# Reading a minibinder interface on a DUF1016 protein

The surface our binder covers is a mostly helical patch on a DUF1016 N-terminal domain-containing protein from Dysosmobacter sp. It includes a short loop and mixes hydrophobic side chains with charged ones. The binder, 72 residues long, meets it with two helices. Every structure and binding effect here comes from computation rather than measurement.

Target: MKQQNIPCAAAQKGEAMNVKKAADYSVMYRKLTEILARNLSQMDEIYAIGKAVSHRPEKGAAVAAAEFLQTNLPDRTGFSPRNVRRMRDFYKVYENDKLLLRLAMKIGWTLNVVIVEAALARDERK

Starting binder: SEEEEEREAYRALRRLADYLLAYYERMRRKRKFRAIRRARRLFEQLRELMREELSEEHFEKLDRIIEERLRQ

The predicted pose of the binder on its target:
């Protein structure tokens, strides 16, 4: 593998191999890196990741984000593409309702996966 | 105001309850017994949140709605 386009700077690794292959997800990756550095609670992290991924509406964004997270955090679980898509959906369901989000934050991820799926299934009928 | 905040909390929790009820009713029709059991546990978590956020009057109102739909 030729690492031509990589260099460089100290912490550049993430951009080297995926410069062109990533369809230019560099802004999303920078946001994900910042989120991980903040040491948020589980639910705050999920919301922030979902927000960062929602910046790119195409389906490939969740897959790219999942690969980035798995590569940079190989010892953590929960970053499958399916679960990252759920985080994006969680953000979308709650982004415009701060009280609902605060309440959702208290009930944890398992219940929110159920609620978000039910909410989006209802929206499919519009 | 404090009364307006209470009404907003009721409406928000009602939406969460409606989503979980819709899921429960769908899983019951499909006879998905694991999902039914999971939903009942999740209603217990929702009730705990309802006790924290709602007045006694609103808690009883929402709990009655949940109980009636769970019986159907």
């Amino acid at each position: 593998m030729k690492q031509q386009n990589i260099p460089c700077a100290a912490a550049q690794k993430g951009e080297a191999m995926n410069v062109k292959k990533a369809a230019d997800y560099s802004v999303m990756y920078r946001k994900l890196t910042e989120i991980l550095a903040r040491n948020l609670s589980q639910m705050d992290e999920i919301y922030a990741i979902g927000k960062a991924v929602s910046h790119r509406p195409e389906k490939g964004a969740a897959v790219a984000a999942a690969e980035f997270l798995q590569t940079n955090l190989p010892d953590r679980t929960g970053f499958s593409p399916r679960n990252v898509r759920r985080m994006r959906d969680f953000y979308k369901v709650y982004e415009n309702d701060k009280l609902l989000l605060r309440l959702a934050m208290k009930i944890g991820w398992t219940l929110n996966v159920v609620i978000v799926e039910a909410a989006l299934a209802r929206d499919e009928r519009k | 105001s404090e009364e307006e905040e209470e009404r907003e909390a009721y409406r928000a929790l009602r939406r969460l309850a409606d989503y979980l009820l819709a899921y429960y009713e769908r899983m019951r029709r499909k006879r998905k017994f694991r999902a039914i059991r999971r939903a009942r546990r999740l209603f217990e978590q929702l009730r705990e949140l309802m006790r924290e956020e709602l007045s006694e009057e609103h808690f009883e109102k929402l709990d009655r709605i949940i109980e009636e739909r769970l019986r159907q």

Each candidate is made from, and compared with, the best design so far, called the template.

## 1. Candidate Y19N

Q: Is binding impaired by Y19N?

A: No, it is predicted to be preserved, and the template stays. On binder helix 1, asparagine keeps tyrosine's contacts with target Ile115 and Ala119 and adds a hydrogen bond to Arg122, perhaps offsetting the lost ring.

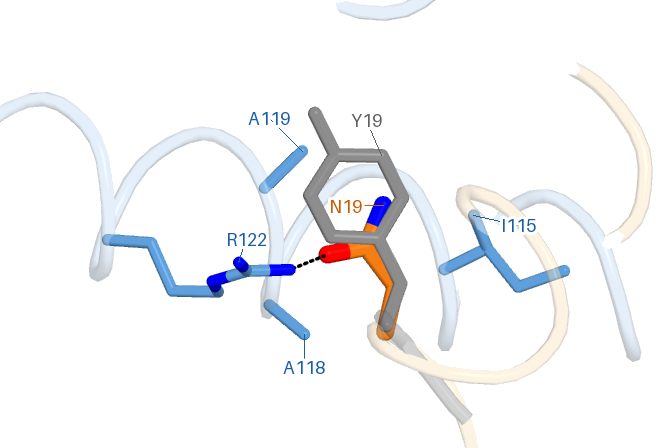
Y19N, with the old side chain gray, the new one orange, and target Ile115, Ala118, Ala119 and Arg122 blue. These views use one predicted model apiece and draw its polar contacts as dashes; some don't hold up in repeat predictions, and the text doesn't count them.

## 2. Candidate Y23L

Q: What does Y23L do to the strength of the complex?

A: It is predicted to weaken it. Tyr23, on binder helix 1, rests against target Val114. The leucine variant cannot be placed reliably, so contacts leave the loss unexplained.

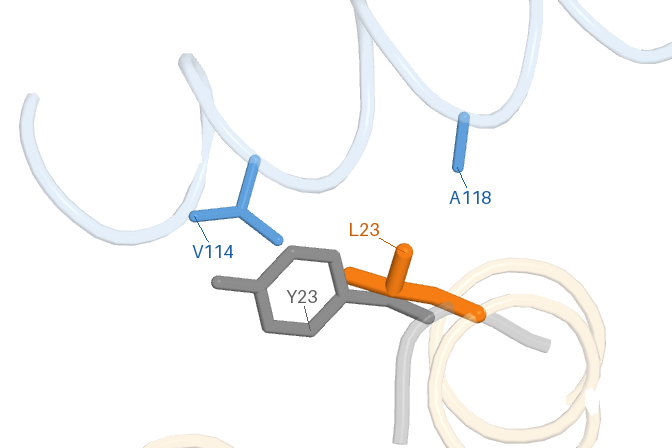
Y23L beside target Val114 and Ala118.

## 3. Candidate L49F, E52Q, E53F

Q: True or false: the L49F, E52Q, E53F variant would outperform the template.

A: False, it is expected to underperform badly. On binder helix 2, Leu49 touches target Leu103 and Lys106, Glu52 grazes that lysine, and Glu53 forms salt bridges with target Arg102 and Lys106. The variant's placement is uncertain, and either added bulk or lost charge could be responsible.

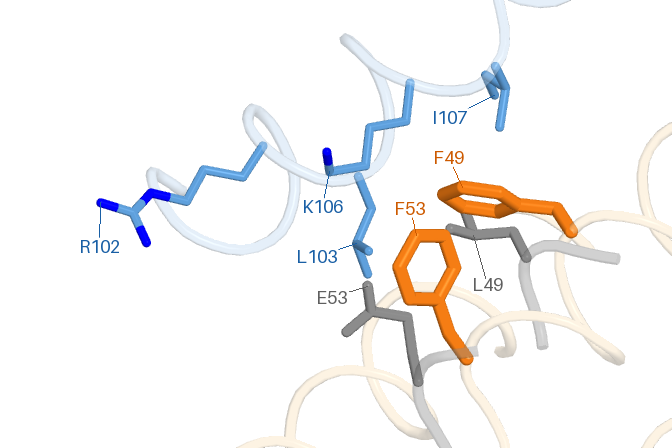
L49F and E53F near target Arg102, Leu103, Lys106 and Ile107.

## 4. Candidate L16V

Q: Would you call L16V a gain or a loss for binding?

A: Seemingly a loss, as modelled. Binder Leu16 reaches from helix 1 to target Tyr94, Leu100 and Ile115. Valine may be too short for this hydrophobic cluster, though no dependable structure confirms that.

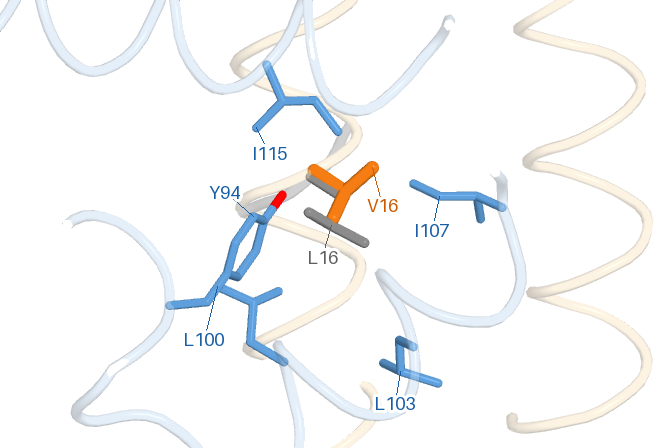
L16V among target Tyr94, Leu100 and Ile115.

## 5. Candidate E53K

Q: How does the E53K variant bind compared with the template?

A: More weakly, the prediction says. Its geometry is unresolved, but a positive charge facing target Arg102 and Lys106 would plausibly replace salt bridges with repulsion.

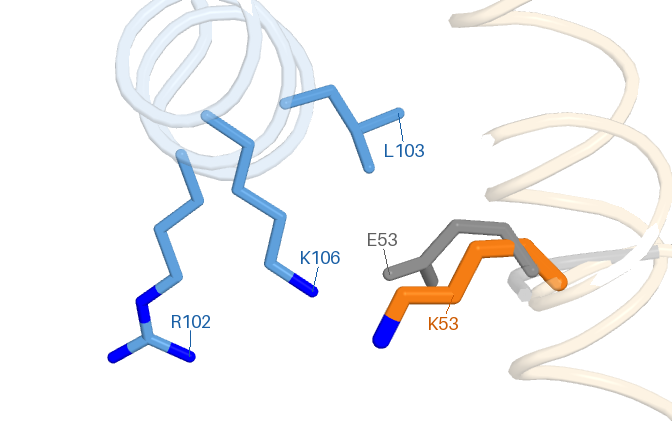
E53K facing target Arg102, Leu103 and Lys106.

## 6. Candidate A9I

Q: Is the A9I variant a stronger binder than the template?

A: Yes, far stronger by prediction, and it becomes the template. On binder helix 1, alanine hardly reaches target Leu99 and Leu103. Isoleucine settles against Leu99, probably burying hydrophobic surface that a methyl group leaves open.

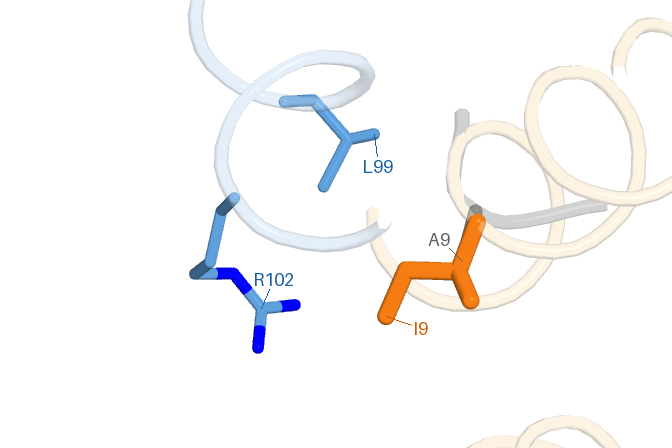
A9I near target Leu99 and Arg102.

## 7. Candidate I9L, R15Q, L16I

Q: Is binding impaired by I9L, R15Q and L16I together?

A: Yes, computed binding is impaired. Binder Leu9 adds contact with target Leu103, but glutamine forfeits arginine's salt bridge to target Asp97, and Ile16 loses target Tyr94. Any of these helix 1 changes could contribute.

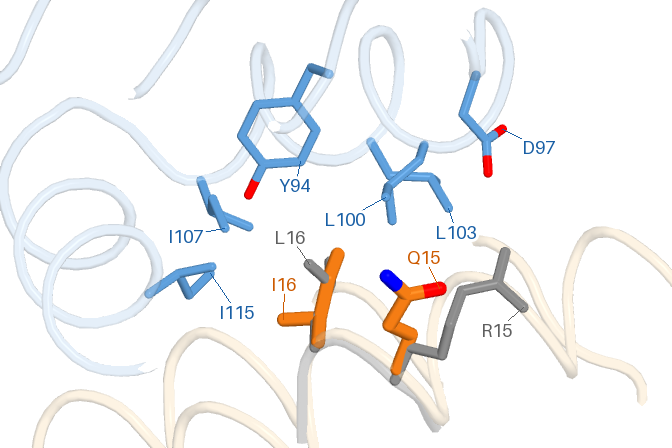
L16I and R15Q near target Tyr94, Asp97, Leu100 and Ile115.

## 8. Candidate E53G

Q: What does E53G do to the strength of the complex?

A: It greatly weakens the modelled complex. Glycine gives up the salt bridges to target Arg102 and Lys106 and the contact with Leu103, and may also loosen its helix. Elsewhere, binder Tyr19 loses touch with target Ala118.

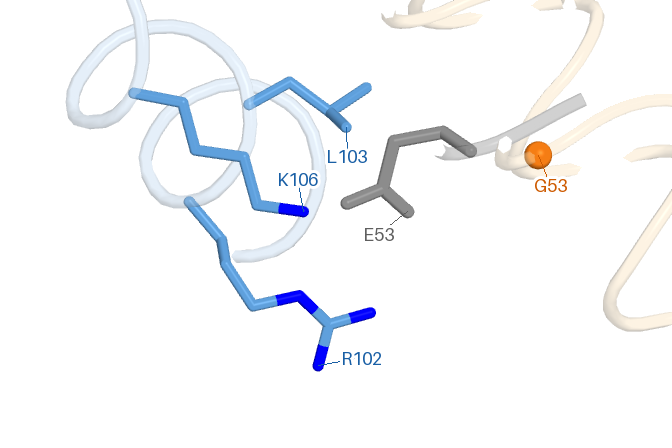
E53G opposite target Arg102, Leu103 and Lys106.

## 9. Candidate I9V, Y19A, E53M

Q: True or false: the I9V, Y19A, E53M variant would outperform the template.

A: False, it is predicted to fall far short. No trustworthy arrangement emerges. Smaller side chains presumably cover less of target Leu99, Ile115, Ala118 and Ala119, while methionine cannot form glutamate's salt bridges.

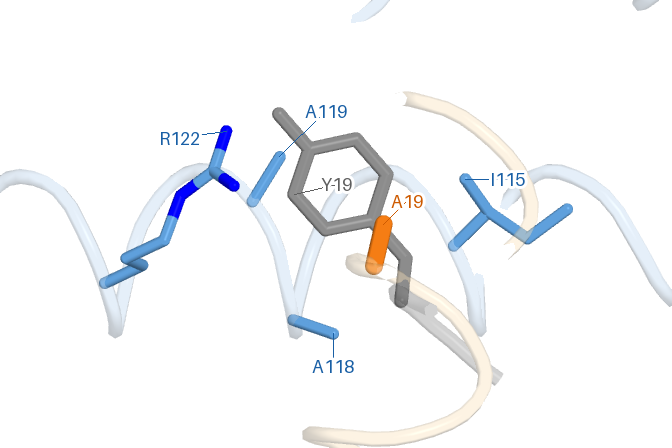
Y19A beside target Ile115, Ala118, Ala119 and Arg122.

## 10. Candidate I9L, L13Y, L49M

Q: In your view, is combining I9L, L13Y and L49M a gain or a loss?

A: Apparently a loss in computed binding. Binder residue 9 shifts from target Leu99 to Leu103, a contact that binder residue 13 keeps and residues 49 and 53 lose. Binder Tyr19 also leaves target Ala118. A new hydrogen bond from binder Gln45 to the target's Ile107 backbone seems insufficient compensation.

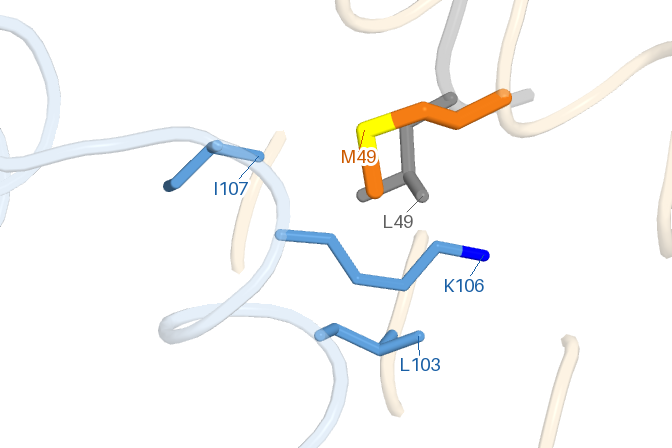
L49M near target Leu103, Lys106 and Ile107.

## 11. Candidate L20W, L42F, L49W

Q: How does the L20W, L42F, L49W variant bind compared with the template?

A: Much more weakly, by prediction. Binder Leu20 and Leu42 meet target Leu111 from separate helices, while Leu49 covers target Leu103, Lys106 and Ile107. So much aromatic bulk may crowd the interface, but without a reliable structure no single substitution can be blamed.

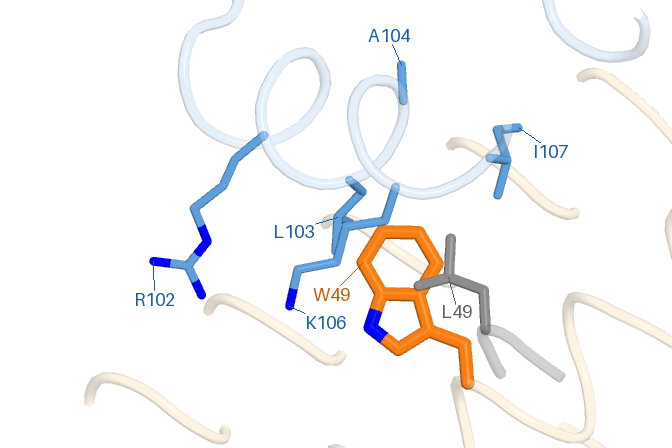
L49W beside target Leu103, Lys106 and Ile107.

## 12. Candidate A12P, L16F, R26Y

Q: Is the A12P, L16F, R26Y variant a stronger binder than the template?

A: No, it is modelled as far weaker. Binder Phe16 trades target Tyr94 for Leu103, Ala104 and Ile107. Binder residues 9 and 12 both lose target Leu99, and residue 26 loses its faint contact with target Glu117 and Ala121. Proline may also distort binder helix 1.

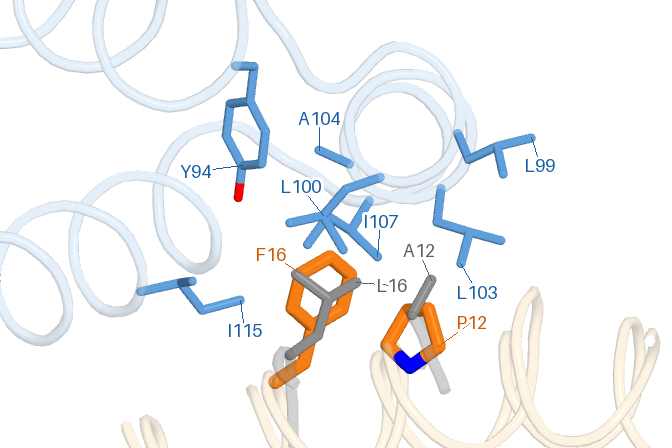
L16F and A12P among target Tyr94, Leu99, Leu100, Leu103 and Ile115.

## 13. Candidate Q45E

Q: Is binding impaired by Q45E?

A: Not at all; predicted binding is greatly enhanced, and Q45E joins A9I in the template. On binder helix 2, glutamine only brushes target Ile107 and Leu111. Glutamate lies against Leu111 and hydrogen-bonds to the backbone of target Gly108, while binder Leu42 gains target Thr110. Carboxylates accept hydrogen bonds well, so this one may anchor the binder to the loop.

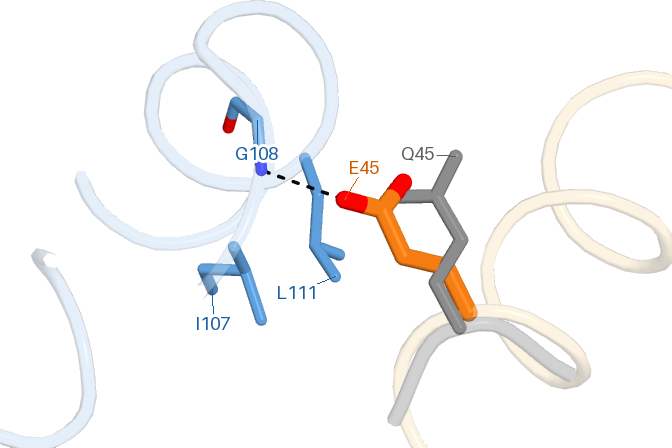
Q45E near target Ile107, Gly108 and Leu111.

## 14. Candidate Y23V

Q: What does Y23V do to the strength of the complex?

A: Nothing notable is predicted, so the template stands. Valine still touches target Val114, though binder Leu42 loses target Thr110. The ring looks dispensable, and smaller size alone cannot explain leucine's earlier result.

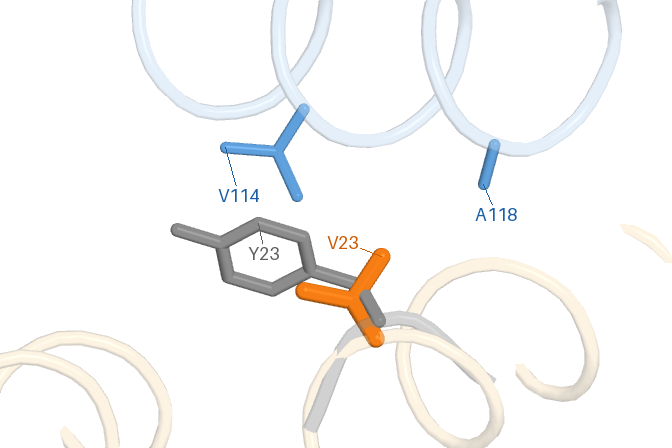
Y23V beside target Val114 and Ala118.

## 15. Candidate A12V

Q: True or false: the A12V variant would outperform the template.

A: False, its expected binding is far poorer. Alanine touches target Leu99, and valine adds Leu100 and Leu103, while binder Glu45 gains target Ile107. These extra contacts do not explain the loss; perhaps valine's branched side chain fits this close approach of helices poorly.

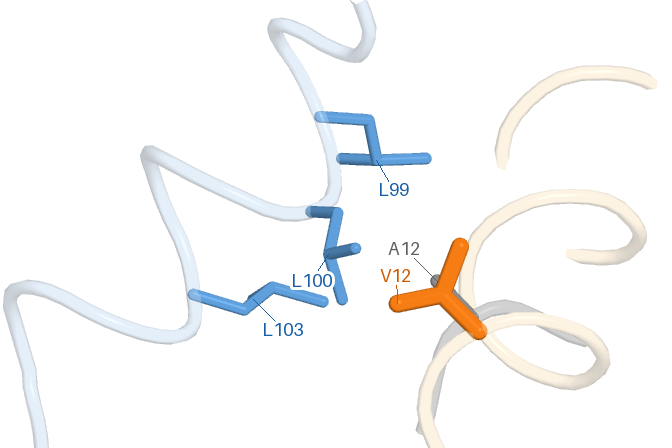
A12V against target Leu99, Leu100 and Leu103.

## 16. Candidate R15F, Y19F, L42I

Q: Would you judge R15F, Y19F and L42I together a gain or a loss?

A: Seemingly a large loss in predicted binding. The binder sheds the charge that pairs with target Asp97, drops a hydroxyl, and changes the branching that faces target Thr110, Leu111 and Val114. With its placement in doubt, the cause stays open.

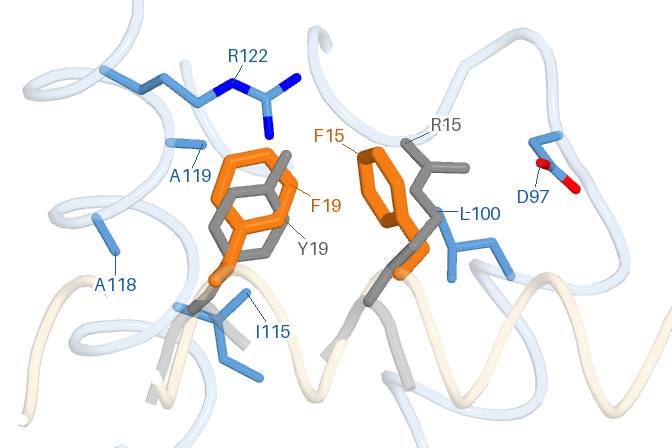
Y19F and R15F near target Asp97, Ile115 and Ala119.

## 17. Candidate Y19V, E45A, E52Y

Q: How does the Y19V, E45A, E52Y variant bind compared with the template?

A: Far more weakly, as computed. The new contacts are uncertain, but alanine cannot make glutamate's hydrogen bond to target Gly108, and tyrosine cannot keep binder Glu52's salt bridge to target Lys106. Valine also offers target Ile115 less surface.

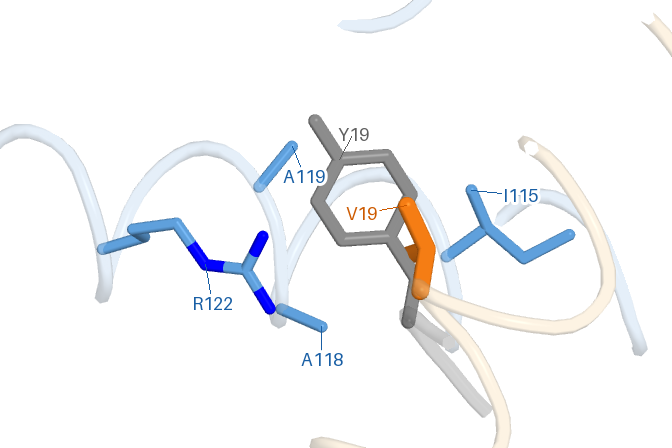
Y19V beside target Ile115, Ala118, Ala119 and Arg122.

## 18. Candidate R15W, Y19N, L42F

Q: Is the R15W, Y19N, L42F variant a stronger binder than the template?

A: Yes, it is predicted to be stronger, and all three substitutions enter the template. Tryptophan exchanges the salt bridge to target Asp97 for broad hydrophobic contact with Val93, Tyr94, Leu100, Ile115 and Ala119. Asparagine hydrogen-bonds to target Arg122 and the Ala119 backbone, while phenylalanine keeps leucine's partners. Y19N alone was neutral in the starting design, and the credit here belongs to the set.

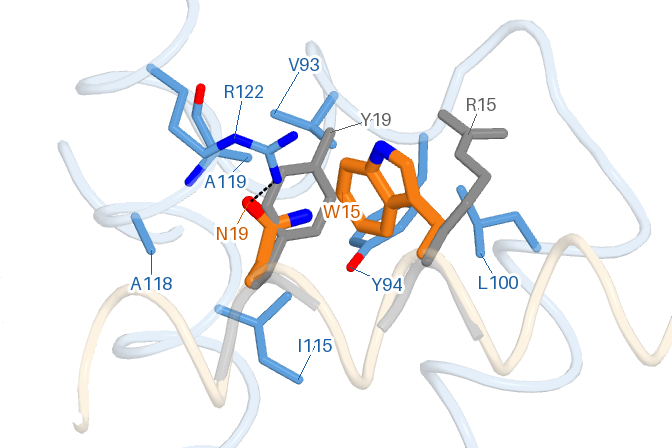
Y19N and R15W among target Val93, Tyr94, Leu100, Ile115, Ala119 and Arg122.

## 19. Candidate Y23R

Q: Is binding impaired by Y23R?

A: No, modelled binding is preserved, and the template keeps tyrosine. Arginine maintains the contact with target Val114, probably through the hydrocarbon portion of its side chain.

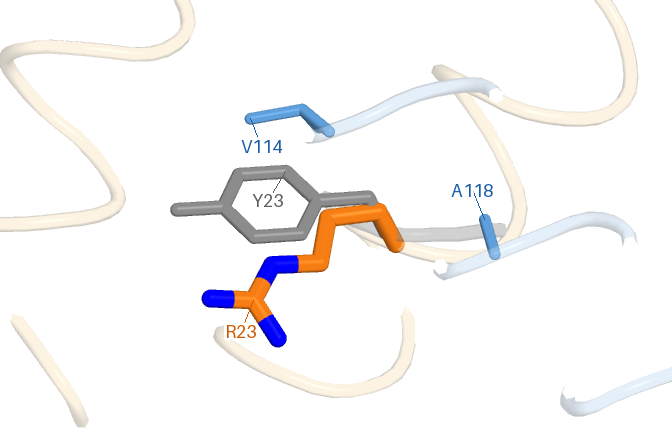
Y23R beside target Val114 and Ala118.

## What this target wants

The best design carries A9I, R15W, Y19N, L42F and Q45E. Its interface is confidently modelled, and it is predicted to bind far better than the starting binder.

Final binder: SEEEEEREIYRALRWLADNLLAYYERMRRKRKFRAIRRARRFFEELRELMREELSEEHFEKLDRIIEERLRQ

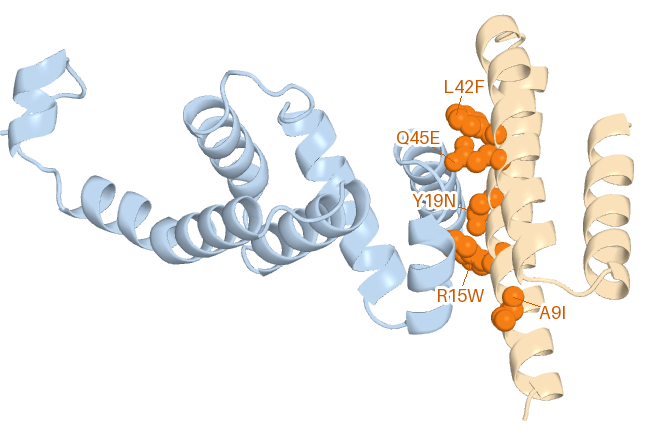
The final complex, with the target pale blue, the binder pale orange and the substituted side chains as orange spheres.

On binder helix 1, the predictions favor a hydrophobic face: Ile9 against target Leu99, a small alanine at 12, and leucines at 13, 16 and 20 covering target Leu100, Leu103, Leu111 and Ile115. Binder Trp15 and Asn19 are favored as a set with Phe42 on helix 2. Position 23 accepts tyrosine, valine or arginine, though leucine fares worse.

On binder helix 2, they favor Leu49 flanked by acidic residues: Glu45 for the backbone of the target's loop, Glu52 for target Lys106, and Glu53 for target Arg102 and Lys106.

They disfavor removing or reversing the charge at binder position 53, and placing valine at 12 or 16. Combinations that replace Leu49 also fare poorly, and extra contacts alone do not guarantee better predicted binding.